# A minibinder against a CENP-V/GFA domain, one mutation at a time

The starting design was a helical minibinder of 79 residues, modelled against a CENP-V/GFA domain-containing protein from Pseudomonadota. All structures and outcomes described here were computed rather than measured, and real binding may differ.

Target sequence: MPILGSCQCKAVQYEVSELDGPMWNCFCQTCRKSHAADHNTAAKVKSENFKLISGEDVLHSFESTPGKLRWFCSRCGSHVYAERPANPEMKVLRAGTFDTDPGSAPMSNVWLSHARPWLAHDPAKENFEEFP

Starting binder sequence: GKQEIKERFENMLSILDDTIDGPLTPKEMEKILKHAAKFIKELKKEGMSKKELRDIVKKFLADSGYVEELRKEILKLIN

Predicted structure:
């Protein structure tokens, strides 16, 4: 079953046939600020497995660092995916826009050293440190 | 096995490429390079060539932005 996703206003809709490996939660500053949240759940996909169904005309990008584009819906602000044009075979989806169950859970928390101090997380739980 | 270690290395590189959006502190760089060195050592023990290792790093880490410095440092570890 493919994964379906969309922005809040539904102008952007996409389909994913298969993810490329496990998902992760990123607590870095750019992820926190771009998503107005304590983290972003990221899901890598090969571009051949990603199909934009609608909304190409409303997707705008923010170049957060040289060569890295973060695409969002210009109507509602939902961030959808990030990519590097120099590596067009891969996209990193923002799993918060999934409408269906991806069939797996994030396997790691990355950049916890950059997480906000009010965020409670249980250090006794099995958390991945900065990387696996 | 060799394939499992390779996939874990590639996953680490993909995460770093997606998440590094500013200059790394010396401590962050040291921690990342220590993990990368461990993967490189294990993969060499499994028979992976320097060329194969460099190809993986170049495929998964971009030659631009803040990741560029990290990419250079990891490539030095392979030599």
């Amino acid at each position: 079953m493919p994964i379906l996703g969309s922005c809040q206003c539904k102008a952007v809709q996409y389909e994913v046939s298969e993810l490329d490996g496990p998902m992760w939660n990123c607590f870095c500053q750019t992820c926190r600020k771009s998503h107005a949240a304590d983290h972003n759940t990221a899901a890598k996909v090969k571009s051949e497995n990603f199909k934009l169904i609608s909304g190409e005309d409303v997707l705008h990008s923010f170049e957060s660092t040289p060569g890295k584009l973060r695409w969002f819906c210009s109507r509602c602000g939902s961030h959808v995916y990030a990519e590097r044009p120099a590596n067009p075979e891969m996209k990193v989806l923002r799993a918060g826009t999934f409408d269906t169950d991806p069939g797996s859970a994030p396997m790691s928390n990355v950049w916890l050293s950059h997480a906000r101090p009010w965020l409670a997380h249980d250090p006794a739980k099995e958390n991945f440190e900065e990387f696996p | 096995g060799k394939q499992e270690i390779k996939e874990r290395f590639e996953n680490m590189l993909s995460i770093l490429d997606d998440t590094i959006d500013g200059p790394l502190t010396p401590k962050e760089m040291e921690k990342i390079l220590k993990h990368a060195a461990k993967f490189i050592k294990e993969l060499k023990k499994e028979g992976m060539s320097k060329k194969e290792l460099r190809d993986i790093v170049k495929k998964f880490l971009a030659d631009s932005g803040y990741v560029e410095e990290l990419r250079k440092e990891i490539l030095k570890l392979i030599n």

The binder's first helix lay at the centre of the interface. Its Ile15 rested against the target's Trp24, Val110 and Pro132, its Asp17 paired with target Arg84, its Asp18 with target Lys68 and Arg94, and its Thr19 hydrogen-bonded to target Trp111. On one flank, the second helix met the target's Trp111, Glu130 and Phe131. On the other, the third helix and the loop after it reached the target's Met90, Arg84 and Thr65. Each mutation was made in the binder, on the best design so far.

## 1. Glu28Asp

The Glu28Asp variant's predicted affinity stayed level with that of the starting design. In the second helix, the shorter side chain still touched the target's Trp111, and its negative charge lay near target Glu130. Exchanging one acid for another apparently mattered little, and the mutation was not kept.

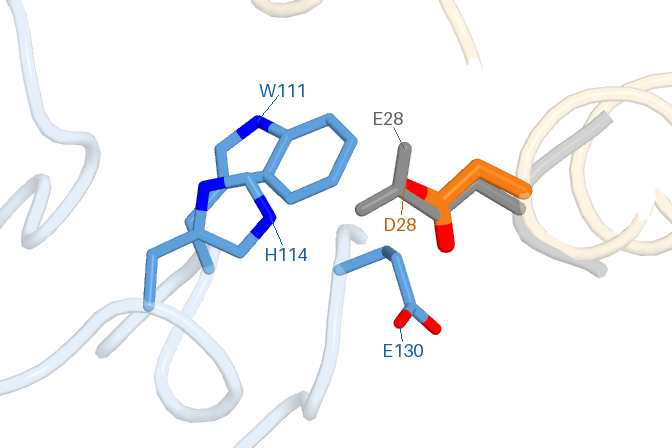
Glu28Asp, with the old side chain in gray, the new one in orange, and the target's Trp111, His114 and Glu130 in blue. These views use one predicted model apiece and draw its polar contacts as dashes; some don't hold up in repeat predictions, and the text doesn't count them.

## 2. Ala62Ser

Following Ala62Ser, the binder was predicted to hold the target about as strongly as before. This loop residue stayed against the target's Arg84 and added a hydrogen bond to it, as did the backbone of binder Asp17. Such bonds may only repay the cost of displacing water. Alanine stayed.

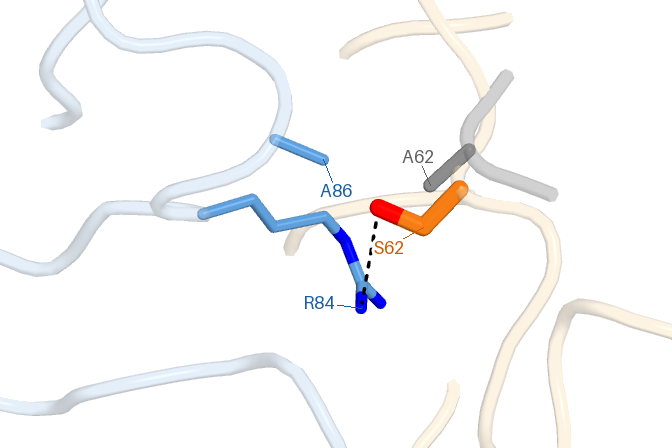
Ala62Ser beside the target's Arg84 and Ala86.

## 3. Met12Val

With Met12Val, the modelled complex seemed just as tightly bound. Methionine in the first helix had only grazed the target's Phe131, whereas valine settled against the ring. The closer contact brought no clear benefit, so the starting design remained the best so far.

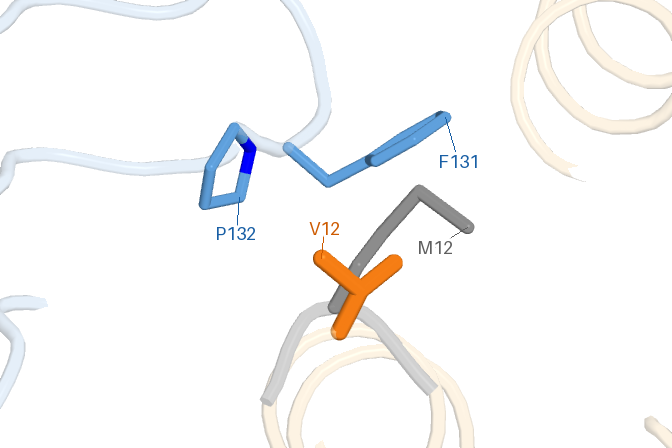
Met12Val with the target's Phe131 and Pro132.

## 4. Glu28Gln

The Glu28Gln variant, also built from the starting design, was predicted to be the stronger binder by far. Glutamate had leaned on the target's Trp111; glutamine instead lay against target Glu130 and Phe131, hydrogen-bonding to the former. Along the first helix, binder Asn11, Met12 and Ser14 gained contacts with target Pro22, Pro132 and Trp24, respectively. Binder Lys31 lost its salt bridge to target Glu130, and binder His35 left target Phe131.

Since aspartate had not helped, the likely explanation was that a neutral hydrogen-bond donor suited the target's nearby carboxylate better than either acid. Gln28 was carried forward.

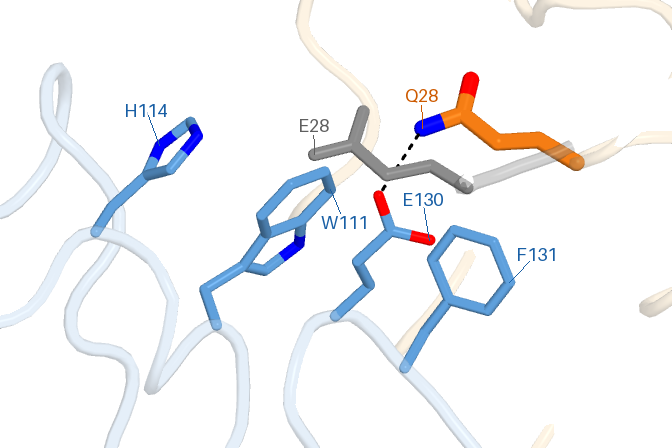
Glu28Gln among the target's Trp111, His114, Glu130 and Phe131.

## 5. Lys59Leu

The Lys59Leu variant was a keeper, expected to bind the target better. Lysine in the third helix had placed its positive charge near the target's Lys46. Leucine kept the backbone hydrogen bond to target Asn87 and the contact with Met90, and also reached Glu89. Target Lys44 exchanged a hydrogen bond with binder Ser14 for a salt bridge with binder Asp17, while binder Asn11 bonded to the backbone of target Pro22. Less repulsion and more nonpolar contact plausibly both helped, and Leu59 joined Gln28.

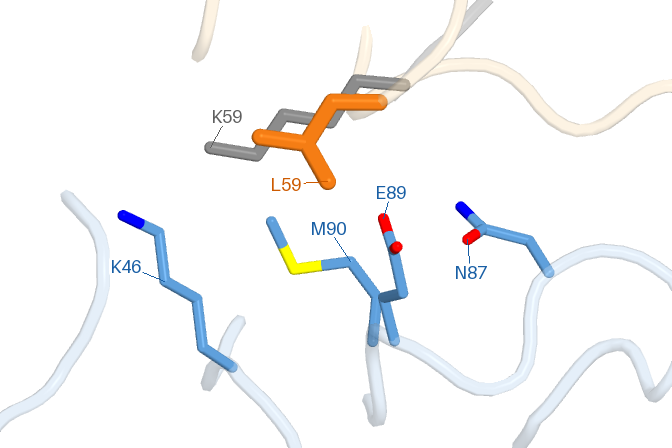
Lys59Leu with the target's Lys46, Asn87, Glu89 and Met90.

## 6. Ser14Asn

The Ser14Asn variant's computed affinity sank below that of the best design so far. Like serine, asparagine sat against the target's Trp24 and Lys44, and it added hydrogen bonds to target Asp20 and Lys44. Along the same helix, however, binder Asn11 lost its bond to target Pro22, and binder Asp18 its salt bridge to target Arg94. The larger side chain may have made its own bonds at its neighbours' expense. Serine was retained.

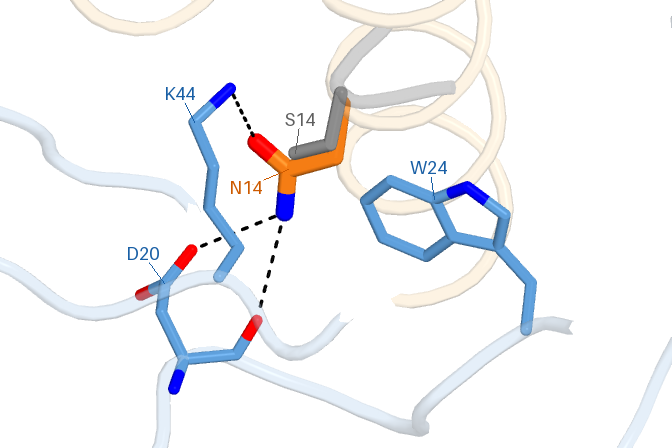
Ser14Asn beside the target's Asp20, Trp24 and Lys44.

## 7. Thr19Lys

Following Thr19Lys, the binder was expected to bind more weakly. At the end of the first helix, threonine had touched the target's Cys26 and hydrogen-bonded to Trp111. Lysine still reached both, but bonded through its backbone and brought a positive charge near target Lys68 and Arg70. Binder Asp18 also lost its pairing with target Arg94. This basic patch probably disfavored another cation, and threonine stayed.

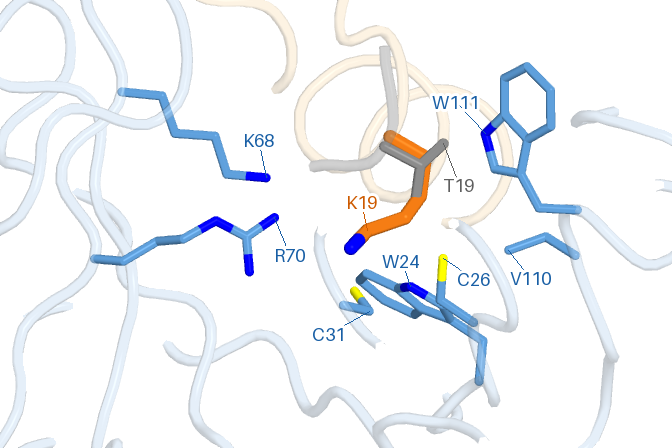
Thr19Lys among target residues including Cys26, Lys68, Arg70, Val110 and Trp111.

## 8. His35Ile

With His35Ile, the predicted complex seemed more loosely bound. Histidine in the second helix had rested against Pro132, the target's last residue, which isoleucine scarcely reached. A new backbone hydrogen bond from binder Ile20 to target Arg84 apparently did not compensate, and the mutation was dropped.

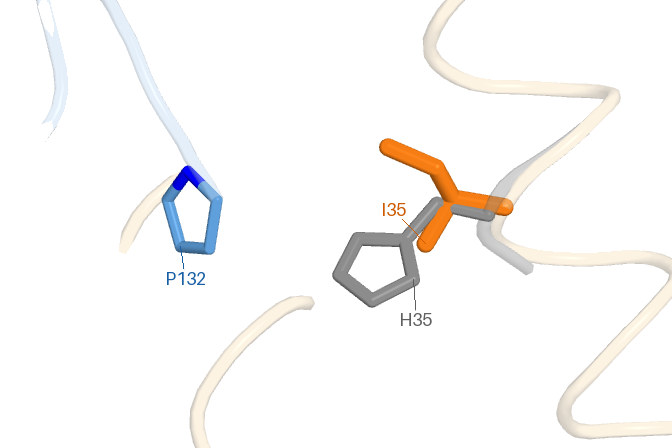
His35Ile with the target's Pro132.

## 9. Ser64Lys

Set against the best design so far, the Ser64Lys variant was predicted to be much the weaker binder. Serine, in the loop after the third helix, had only brushed the target's Gly67, Arg84 and Ala86. Lysine made fuller contact with Ala86, but binder Asp18 lost its salt bridge to target Arg94, and binder Thr19 lost its contact with target Cys26 and its side-chain bond to Trp111. The long side chain may have unseated the first helix indirectly. Serine was kept.

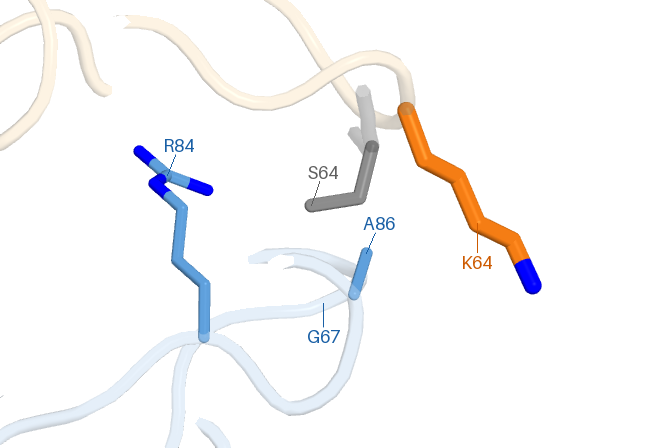
Ser64Lys near the target's Gly67, Arg84 and Ala86.

## 10. His35Phe

The His35Phe variant was one to drop, with poorer predicted binding. Phenylalanine lay against the target's Pro132 as histidine had, so the contacts did not explain the loss. Taken with isoleucine, it suggested that histidine's polar ring offered something a hydrocarbon could not.

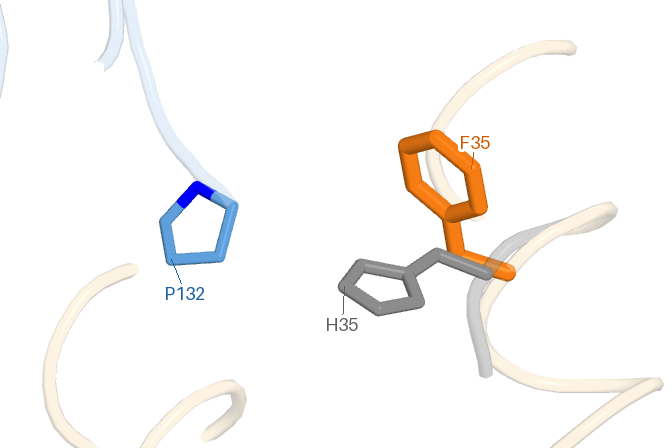
His35Phe beside the target's Pro132.

## 11. Lys58Asn

The Lys58Asn variant's expected affinity remained level with that of the best design so far. Either side chain at this third-helix position made only glancing contact with the target's Asn87, so there was presumably little to gain or lose. Lysine stayed.

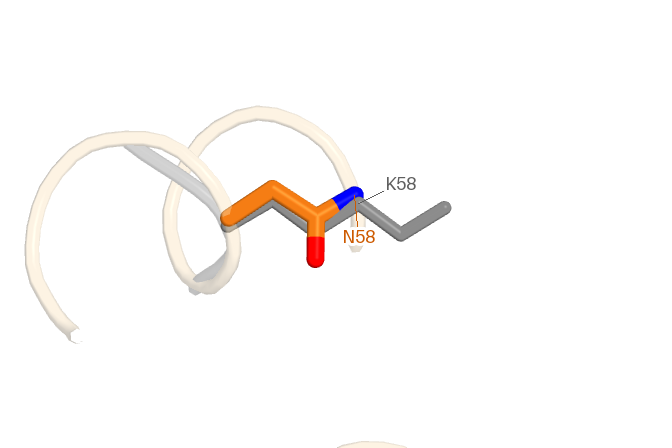
Lys58Asn, with no target residue close enough to be drawn.

## 12. Asp21Pro

Following Asp21Pro, the modelled binder held the target about as strongly as before. In the loop after the first helix, aspartate had hydrogen-bonded to the target's Thr30 and touched Thr65. Proline leaned on target Trp111 instead, binder Thr19 lost its side-chain contacts with that ring, and binder Ser64 gained a hydrogen bond to target Arg84. The changes appeared to cancel, and proline was not adopted.

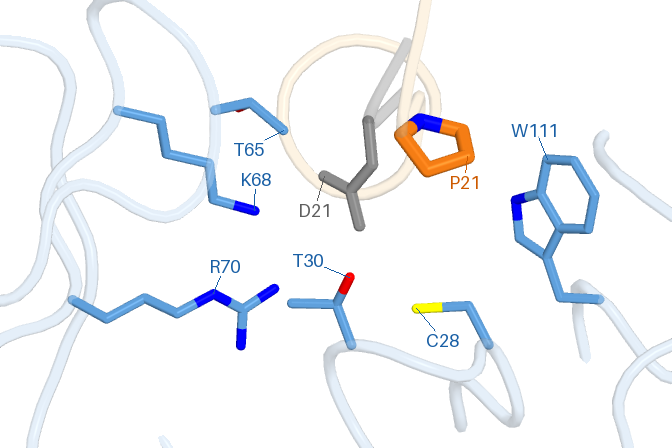
Asp21Pro among target residues including Thr30, Thr65, Arg70 and Trp111.

## 13. Asp18Met

With Asp18Met, the computed complex seemed far more loosely bound. Aspartate had sat against the target's Trp24 and Val92 while forming salt bridges with Lys68 and Arg94. Methionine fitted against target Lys68, Ala82 and Val92 and kept the backbone hydrogen bond, but offered no charge. Binder Asp17 also lost its salt bridge to target Lys44. Nonpolar contact was apparently a poor substitute for a carboxylate in this basic site, and aspartate was retained.

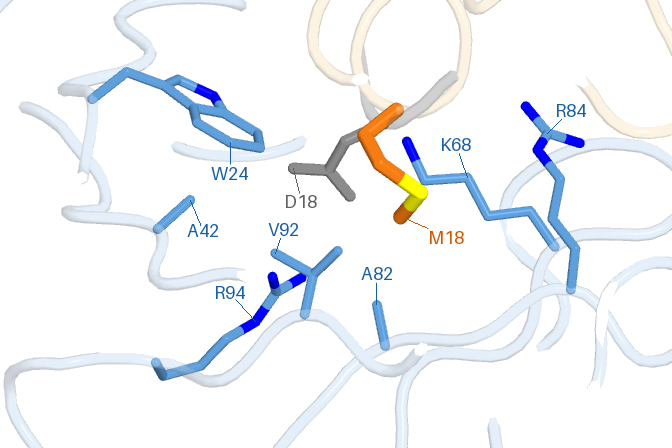
Asp18Met with target residues including Trp24, Lys68, Ala82, Val92 and Arg94.

## 14. Ser14Tyr

The Ser14Tyr variant, made from the best design so far, was by a wide margin the weaker binder in prediction. Tyrosine kept serine's contacts, extended to the target's Met90 and Val92, and hydrogen-bonded to the backbone of Lys91. Meanwhile, binder Asn11 lost its bond to target Pro22, and binder Asp17 and Asp18 lost their salt bridges to target Lys44 and Arg94, respectively. As with asparagine, extra bulk here seemed to disturb the helix's other interactions. Serine stayed.

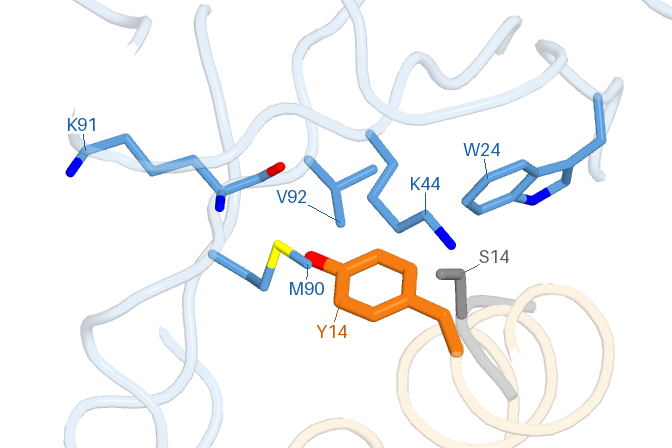
Ser14Tyr among the target's Trp24, Lys44, Met90, Lys91 and Val92.

## 15. Asn11Tyr

The Asn11Tyr variant earned its place, with better predicted binding. Asparagine in the first helix had reached only the target's Pro22. Tyrosine spread across target Pro22, Met23, Trp24, Met107 and Ser108, hydrogen-bonding to the backbone of Met23 and to both backbone and side chain of Ser108. The ring probably filled available space while its hydroxyl found polar partners, and no contacts were lost elsewhere. Tyr11 was carried forward with Gln28 and Leu59.

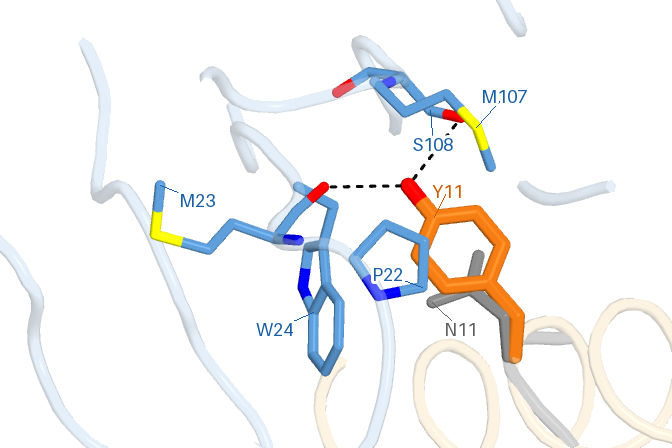
Asn11Tyr with the target's Pro22, Met23, Trp24, Met107 and Ser108.

## 16. Lys58Gln

The Lys58Gln variant's predicted affinity roughly matched that of the best design so far. Glutamine, like lysine and asparagine, hardly reached the target's Asn87, consistent with a position at the fringe of the interface. It was not kept.

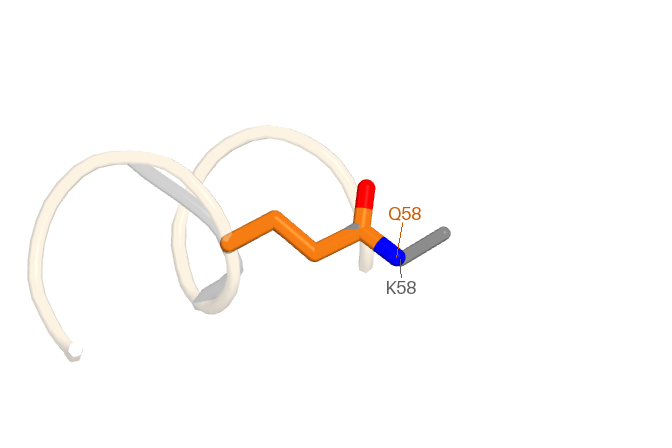
Lys58Gln, with no target residue near enough to show.

## 17. Met12Leu

Following Met12Leu, the binder was computed to bind about as strongly as before. Leucine took over methionine's contact with the target's Pro132, and binder Lys31 came against target Phe131. Together with valine, this suggested that several nonpolar side chains could serve equally here. Methionine remained.

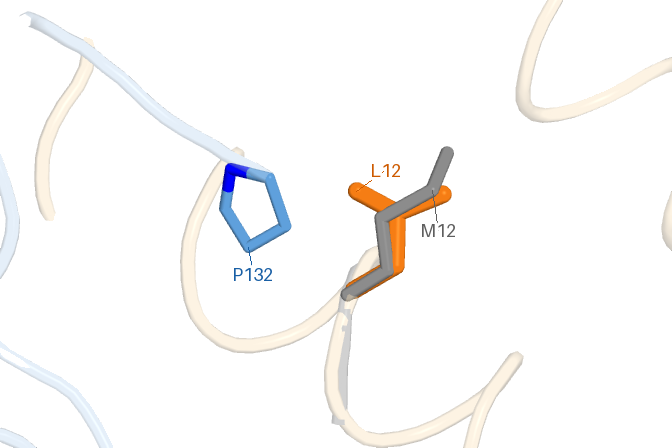
Met12Leu beside the target's Pro132.

## 18. Phe60Arg

With Phe60Arg, the modelled complex seemed just as tightly bound. Phenylalanine in the third helix had lain against the target's Asp20 and Met90. Arginine formed a salt bridge with that aspartate but approached the like-charged target Lys44. Binder Asp17 and Asp18 lost their salt bridges to target Lys44 and Arg94, while binder Ser14 and Asp18 gained hydrogen bonds to target Lys44 and Trp24. The trade appeared even, and phenylalanine stayed.

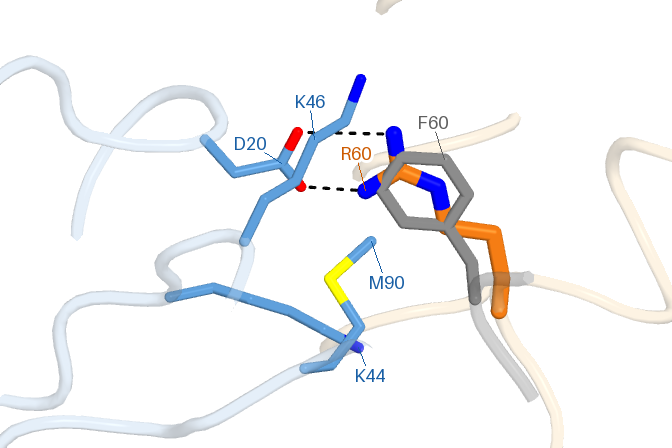
Phe60Arg with the target's Asp20, Lys44, Lys46 and Met90.

## The best design and what the target wants

The best design overall carried Asn11Tyr, Glu28Gln and Lys59Leu. It was predicted to bind far better than the start, and its interface was modelled with confidence.

Final binder sequence: GKQEIKERFEYMLSILDDTIDGPLTPKQMEKILKHAAKFIKELKKEGMSKKELRDIVKLFLADSGYVEELRKEILKLIN

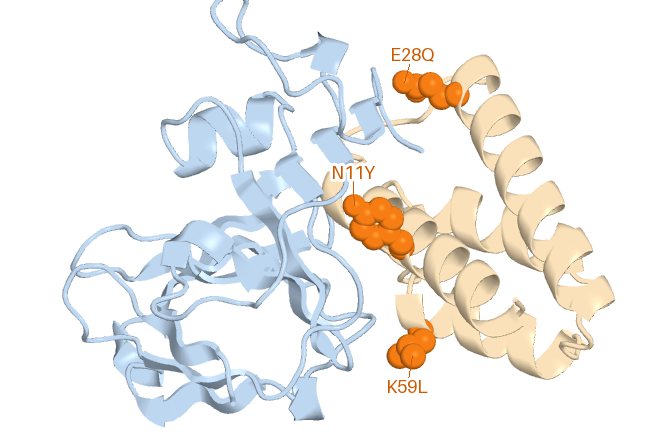
The whole final complex, with the target in pale blue, the binder in pale orange, and side chains that differ from the start as orange spheres.

The predictions favored a first helix seated closely across the target's Trp24. On the binder, that meant tyrosine at 11, a small residue at 14, an acid at 18 facing target Lys68 and Arg94, and threonine rather than lysine at 19. Binder Ile15, Leu16 and Ile32 supplied nonpolar contact, and binder Asp17 paired with target Lys44 and Arg84, although none of these was varied.

On the flanks, the predictions favored a neutral amide at binder position 28 beside target Glu130, and leucine at 59 against target Glu89 and Met90. They also preferred histidine at 35, which in the final model hydrogen-bonded to the backbone of target Pro132. Binder positions 12, 21, 58, 60 and 62 tolerated the mutations tried.

They disfavored an acid at 28, lysine at 19, 59 or 64, larger side chains at 14, and nonpolar replacements at 18 or 35. Several variants gained local contacts yet lost predicted affinity as the first helix's interactions frayed, so a new contact had to be weighed against its cost across the whole interface.